# Substitutions in a nanobody against a carbohydrate binding module family 25 protein

The target is a carbohydrate binding module family 25 domain-containing protein.

Target sequence: MHYETHEVPVKVKPMPITYGERVTVLYNGILGQNPGEEVYVHTGYGRNDNWRMVKDIKMEKTRSGWEASFTVTDDSRLNMCFKDNHNRWDNNYGKNWSFEVHNGELGI

Starting nanobody, numbered sequentially along the chain: QLQLVESGGGLVQAGGSMRLSCAASGSISRYNMGWHRQAPGKQRELVAAISAGYTLYDDSVKGRFTISRDNTKNTVYLQMNSLKVEDTAVYYCARNELTWPPKLYWGQGTQVTVSS

The predicted pose of the binder on its target:
């Protein structure tokens, strides 16, 4: 599968993602578009079909979209999807969002 | 109860074009929508999906197929250009349900047959 789009609904900064460093997730998908809605990023690590260390992190609504920041605590892939305060989920049509994590041993 | 009804399939010559439509009985604006296909003897596979602001495509259809939506008509489209015999399949519309665990709600399908 590959994306053909002008704008993607999930961005992570900085790229590349490095173990032990903070990242900021920006979300502009199908959730959180009405007043009173709250959005959480649902994160996990490892294989996209078997996540470890699953967390829900409340996101903040900004002018750029929904944002959350957290420290990357594992050196395997960082996986995420999103949920709201009405038990609705955005899982990217079942694919989630999955990113490589670098172990911080650059140049070794 | 949601219903998804595909239309626009039929017989087309290789190199030709065809547009599929998927009419939904309820809102699609807050959902990820997709088209899948199943060729004889093969598993059903994702062809294209559309979200709020982006689309994704299987590599086999890149540059030839375009998914789009009209939220005011609750309709999803698949424009298929430069059709090949290997595009022959039953095409299914699906809505990515917002529940946990996630699942797809399927339409009935429409046959696309590409002749050489």
């Amino acid at each position: 599968m590959h994306y053909e789009t002008h704008e993607v609904p999930v961005k992570v900064k900085p790229m590349p993602i490095t173990y032990g460093e903070r990242v900021t997730v920006l979300y502009n998908g199908i959730l959180g578009q009405n007043p009173g809605e709250e959005v959480y990023v649902h994160t996990g690590y490892g294989r996209n079909d078997n996540w470890r260390m699953v967390k829900d992190i409340k996101m903040e609504k900004t002018r750029s979209g929904w944002e959350a920041s957290f420290t990357v605590t594992d050196d395997s892939r960082l996986n995420m999807c999103f949920k709201d305060n009405h038990n609705r989920w955005d899982n990217n049509y079942g694919k989630n969002w999955s990113f490589e994590v670098h172990n911080g041993e650059l140049g070794i | 109860q949601l219903q998804l009804v595909e239309s626009g399939g039929g017989l087309v010559q290789a190199g030709g074009s065809m547009r599929l439509s998927c009419a939904a009985s309820g809102s699609i604006s807050r959902y990820n929508m997709g088209w899948h296909r199943q060729a004889p003897g093969k598993q059903r596979e994702l062809v294209a999906a559309i979200s709020a602001g982006y689309t994704l495509y299987d590599d086999s259809v890149k540059g030839r197929f375009t998914i789009s939506r009209d939220n005011t008509k609750n309709t999803v489209y698949l424009q298929m250009n430069s059709l090949k015999v290997e595009d022959t399949a039953v095409y299914y519309c699906a809505r990515n349900e917002l529940t946990w665990p996630p699942k797809l709600y399927w339409g009935q399908g429409t046959q696309v047959t590409v002749s050489s």

All structures and binding effects described here are computed predictions, and none is an experimental measurement.

1. A94F, at the base of the binder's CDR3, is predicted to destabilize the complex greatly. Alanine only grazes target Y93, and with phenylalanine the nanobody cannot be placed reliably. There is probably too little room for a ring beside that tyrosine. The starting nanobody remains the parent sequence.

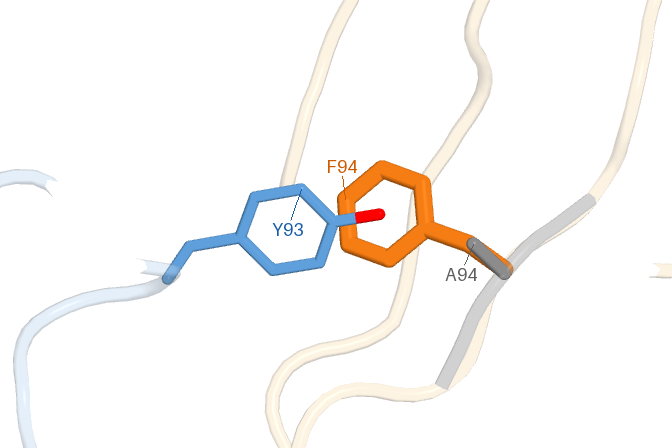
A94F overlaid on the parent's pose near target Y93, with the old side chain gray, the new one orange and the target blue. Each close-up shows one of several predicted models, with close polar atoms joined by dashes; the text goes by what most predictions agree on, which may be fewer bonds.

2. With N96L in CDR3, predicted affinity decreases. Asparagine lies against target Y93 and hydrogen-bonds to its backbone, whereas the leucine candidate has no dependable docking geometry. Leucine is similar in size but cannot form that bond, so lost polarity is a plausible cause. N96 is kept.

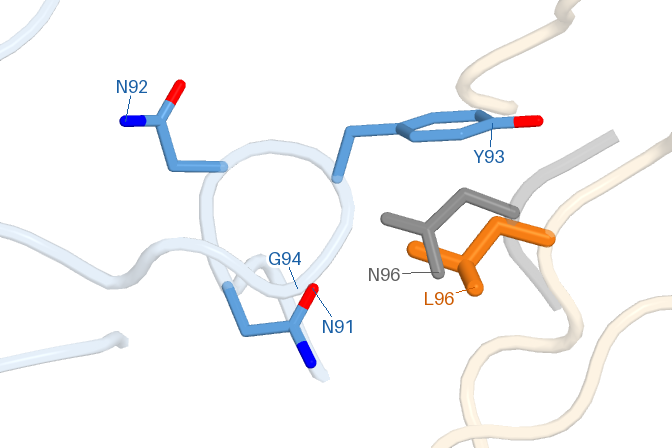
N96L beside target N91, N92, Y93 and G94.

3. G34I in CDR1 makes the nanobody much less likely to bind, by the model. Glycine sits at the edge of contact with target Y93, and the candidate's binding mode is uncertain. A branched side chain may crowd the space that the tyrosine occupies. The substitution is dropped.

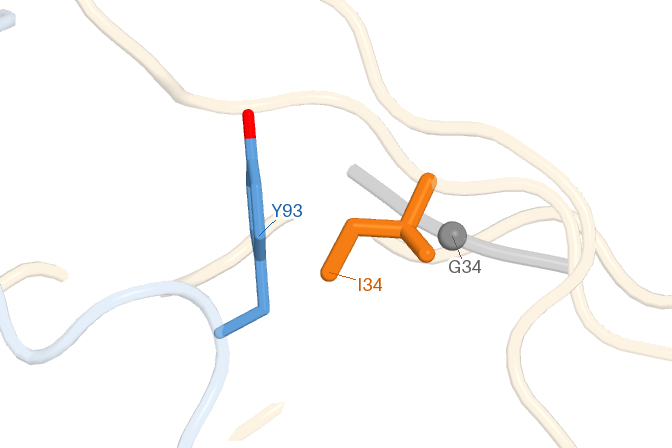
G34I with target Y93.

4. The CDR2 substitutions A49E, Y54W and L56I together lower predicted affinity sharply. In the parent, A49 meets target Y93 and L56 meets target Y3 and K95, while Y54 rests on target Y3, T5 and P9 and hydrogen-bonds to target N92. No reliable complex emerges for the candidate. Burying a glutamate beside the target's Y93 could be costly, but the three effects cannot be separated. None is retained.

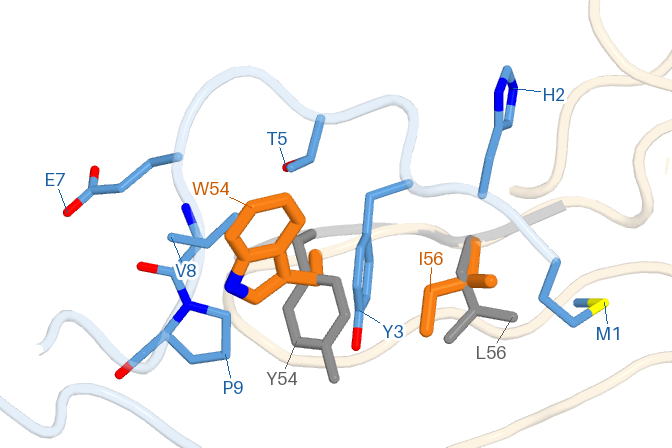
Y54W and L56I overlaid on the parent's pose, with target residues including Y3, T5 and P9.

5. W100M in CDR3 leaves predicted affinity about the same. Methionine takes over the tryptophan's packing against target W89, suggesting that this contact does not require a large ring. Elsewhere, hydrogen bonds from binder Y54 to target N92 and from binder N96 to the target Y93 backbone disappear without evident net cost. The parent sequence stands.

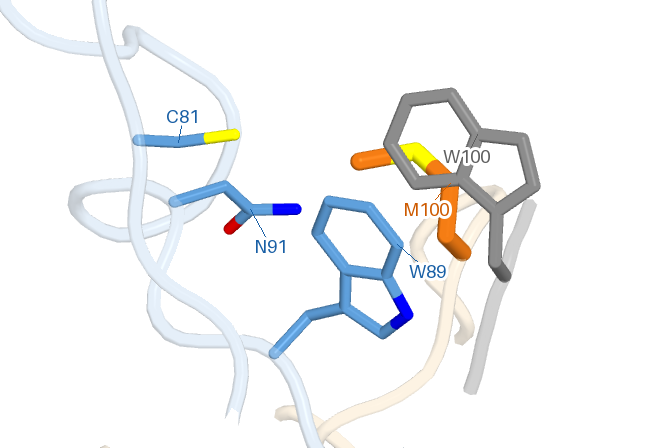
W100M near target C81, W89 and N91.

6. Y31E in CDR1 is predicted to destabilize the complex. The tyrosine makes only marginal contact with target I30, and the glutamate candidate cannot be positioned with confidence. A charge may be poorly suited to this hydrophobic neighbor, although so slight a contact explains little. Y31 stays.

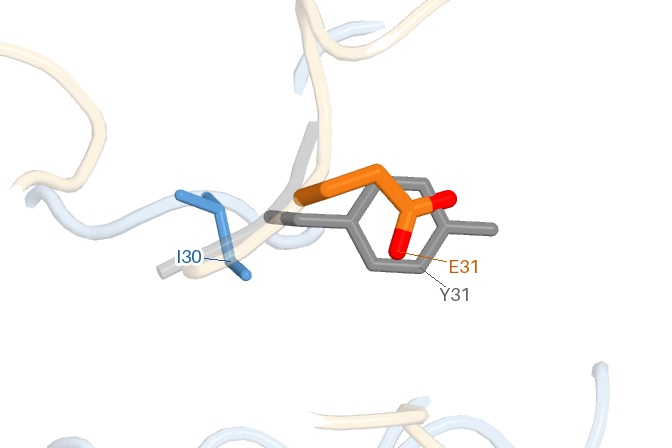
Y31E next to target I30.

7. With W100H in CDR3, predicted affinity increases greatly. Histidine still lies against target W89, while binder T99 gains a backbone hydrogen bond to target N91 and binder P102 gains contact with target G94. In CDR2, Y54 leaves target T5, and T55 loses a hydrogen bond to the target E4 backbone. Since methionine brings no gain, a compact, polar ring may be what lets CDR3 settle more closely. This candidate becomes the parent sequence.

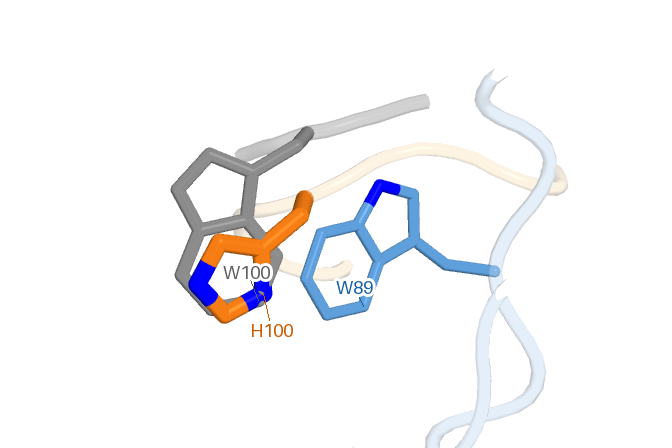
W100H with target W89.

8. The CDR3 candidate P102G is far less likely to bind, by the model. Proline fits against target N91 and G94, whereas glycine keeps only a faint contact with N91. The loss probably reflects both the missing packing and a more flexible loop. P102 is retained.

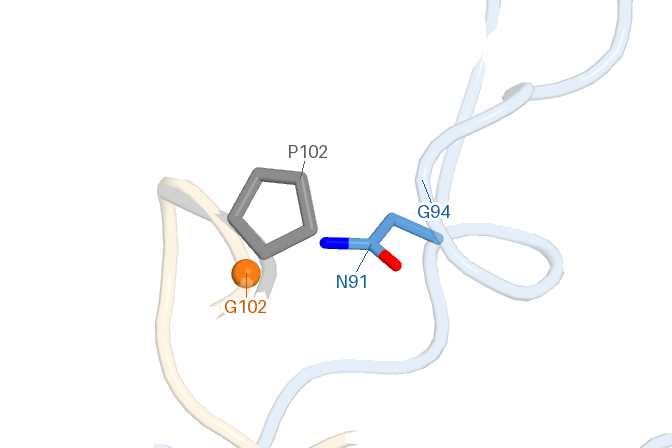
P102G beside target N91 and G94.

9. R30L in CDR1, combined with N96Q and H100P in CDR3, is predicted to destabilize the complex severely. The parent's R30 forms a salt bridge with target E37, though it also lies near the like-charged target R88. Binder N96 bonds to the target Y93 backbone, and H100 contacts target W89. The candidate yields no trustworthy arrangement. Loss of the charge, a longer amide or a proline-constrained loop could each contribute, and all three substitutions are discarded.

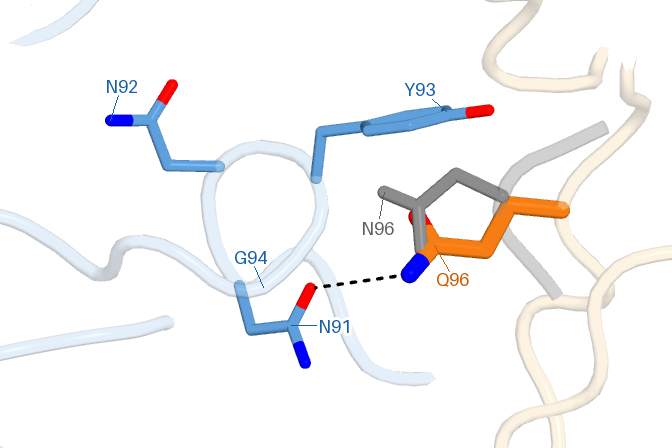
N96Q with target N91, N92, Y93 and G94.

10. L56F in CDR2 is predicted to stabilize the complex. In the current parent, leucine touches target M1 and Y3, while phenylalanine instead lies against target K95. The flat ring may offer a better surface for the lysine's long side chain. L56F joins W100H in the parent sequence.

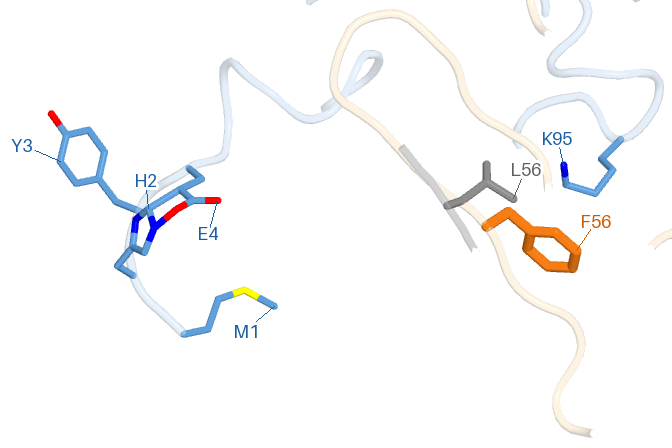
L56F among target M1, H2, Y3, E4 and K95.

11. T99A in CDR3 decreases predicted affinity. Both residues hydrogen-bond through their backbone to target N91, so the contacts do not account for the difference. Threonine's branched side chain might help shape the loop, and it is kept.

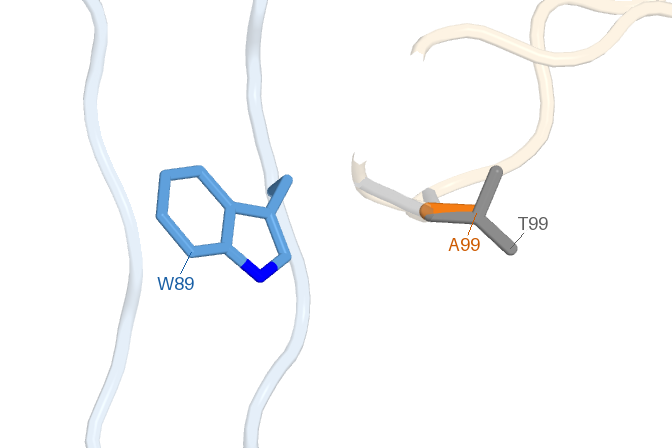
T99A near target W89.

12. A candidate carrying N32V in CDR1 with L98M and P102T in CDR3 is much less likely to bind, by the model. In the parent, N32 hydrogen-bonds to target D90, L98 rests on target R88 and pairs backbones with target W89, and P102 meets target N91 and G94. The new interface cannot be modelled reliably. Losing proline is a reasonable suspect given P102G, but its share is not isolated. The parent is unchanged.

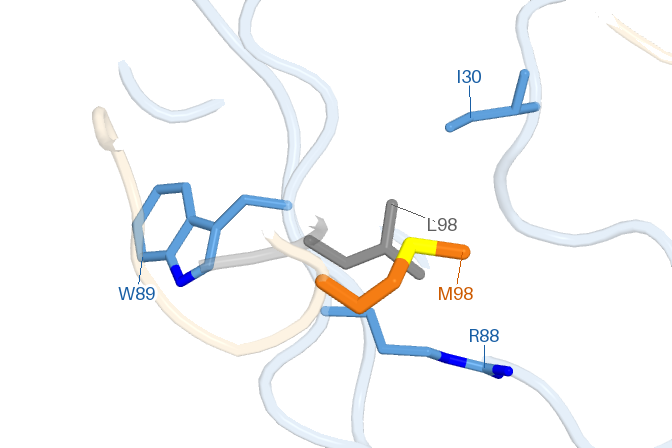
L98M with target I30, R88 and W89.

13. T99Q in CDR3 is predicted to destabilize the complex. The backbone bond to target N91 persists, binder G34 gains a backbone hydrogen bond to target Y93, and binder Y54 reaches target V8. These contacts do not explain the decline. With both alanine and glutamine disfavored, threonine's particular shape may matter, and T99 remains.

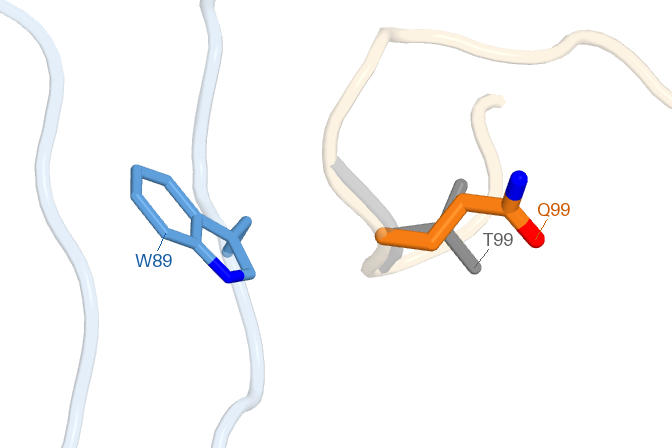
T99Q alongside target W89.

14. With G34Y in CDR1, predicted affinity decreases steeply. Glycine's light contact with target Y93 gives way to a complex with no well-defined geometry. Together with G34I, this suggests that the position has no room for bulk, whether aliphatic or aromatic. Glycine is retained.

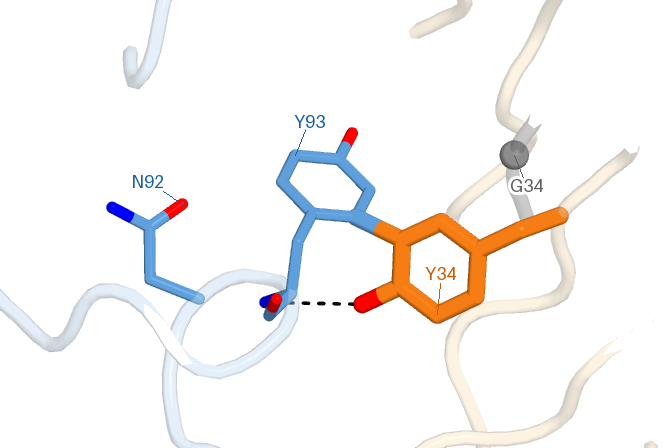
G34Y near target N92 and Y93.

15. S51M and A52S in CDR2, together with N96D in CDR3, make the nanobody more likely to bind, by the model. Position 51 trades a glancing contact with target I30 for equally light ones with target N92 and Y93. Position 52, formerly just brushing target G29 and I30, now sits against I30. Aspartate at 96 stays against target Y93 but lacks the parent's hydrogen bonds to target N91 and the Y93 backbone. Binder G34 gains a backbone hydrogen bond to target Y93, while binder N32 loses its bond to target D90. A better overall fit may outweigh the lost bonds, though no single substitution can be credited. All three enter the parent sequence.

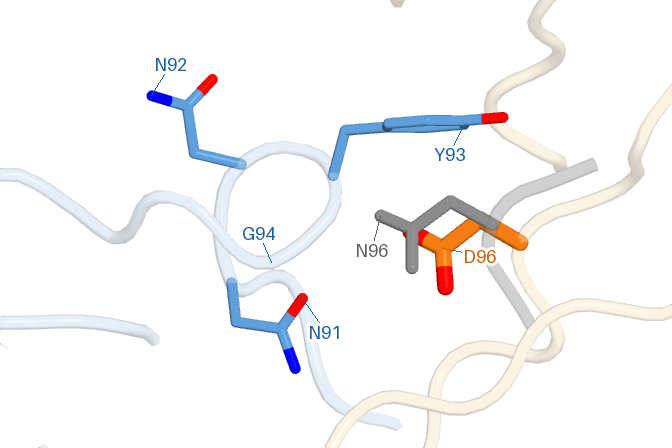
N96D beside target N91, N92, Y93 and G94.

16. S52M in CDR2 has little effect on predicted affinity. Methionine keeps the contact with target I30 and extends to target G29, but the bond from binder G34 to target Y93 is lost. These changes may offset each other. The parent keeps serine.

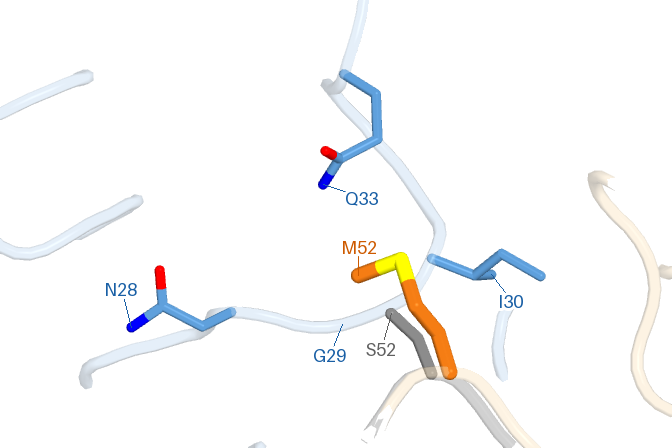
S52M with target N28, G29, I30 and Q33.

17. The CDR3 candidate D96S is about as likely to bind as the parent, by the model. Serine also rests against target Y93, although binder G34 loses its bond to that residue and binder S52 no longer packs against target I30. A negative charge at 96 therefore appears unnecessary. D96 is carried forward.

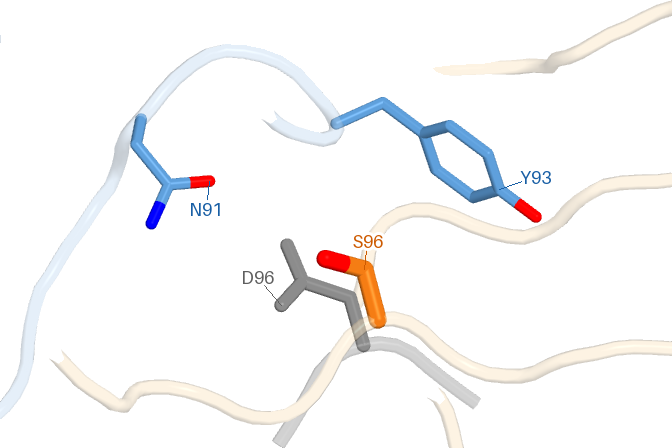
D96S near target N91 and Y93.

The best design overall is candidate 15, which carries S51M, A52S, L56F, N96D and W100H. Its interface is modelled with confidence, and its predicted affinity is far above that of the starting nanobody.

Final sequence: QLQLVESGGGLVQAGGSMRLSCAASGSISRYNMGWHRQAPGKQRELVAAIMSGYTFYDDSVKGRFTISRDNTKNTVYLQMNSLKVEDTAVYYCARDELTHPPKLYWGQGTQVTVSS

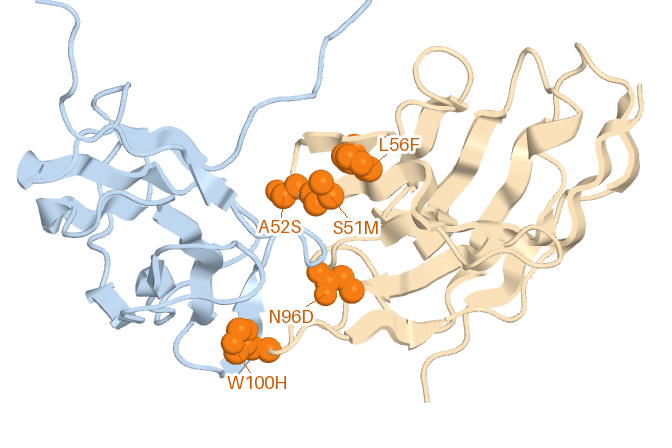
The final complex, with the target pale blue, the binder pale orange and the side chains that differ from the start shown as orange spheres.

The predictions favor a binder that encloses target Y93 without crowding it. Binder N32, H36, L46, A49, D96 and L104 surround this tyrosine, with hydrogen bonds from H36 and the G34 backbone. Nearby positions 34 and 94 do best as glycine and alanine. Position 96 suits a small polar side chain, with aspartate and serine performing alike.

Along target W89 to G94, the model favors a CDR3 with histidine at 100, proline at 102 and threonine at 99, held by backbone hydrogen bonds from L98 and T99. At the margins, it prefers phenylalanine to leucine at 56, against target K95, and accepts serine or methionine at 52, against target I30. The salt bridge from binder R30 to target E37 persists, although its contribution is not tested alone. The changes to avoid, by these predictions, are bulk at binder positions 34 and 94, leucine at 96, glutamate at 31, and the loss of T99 or P102.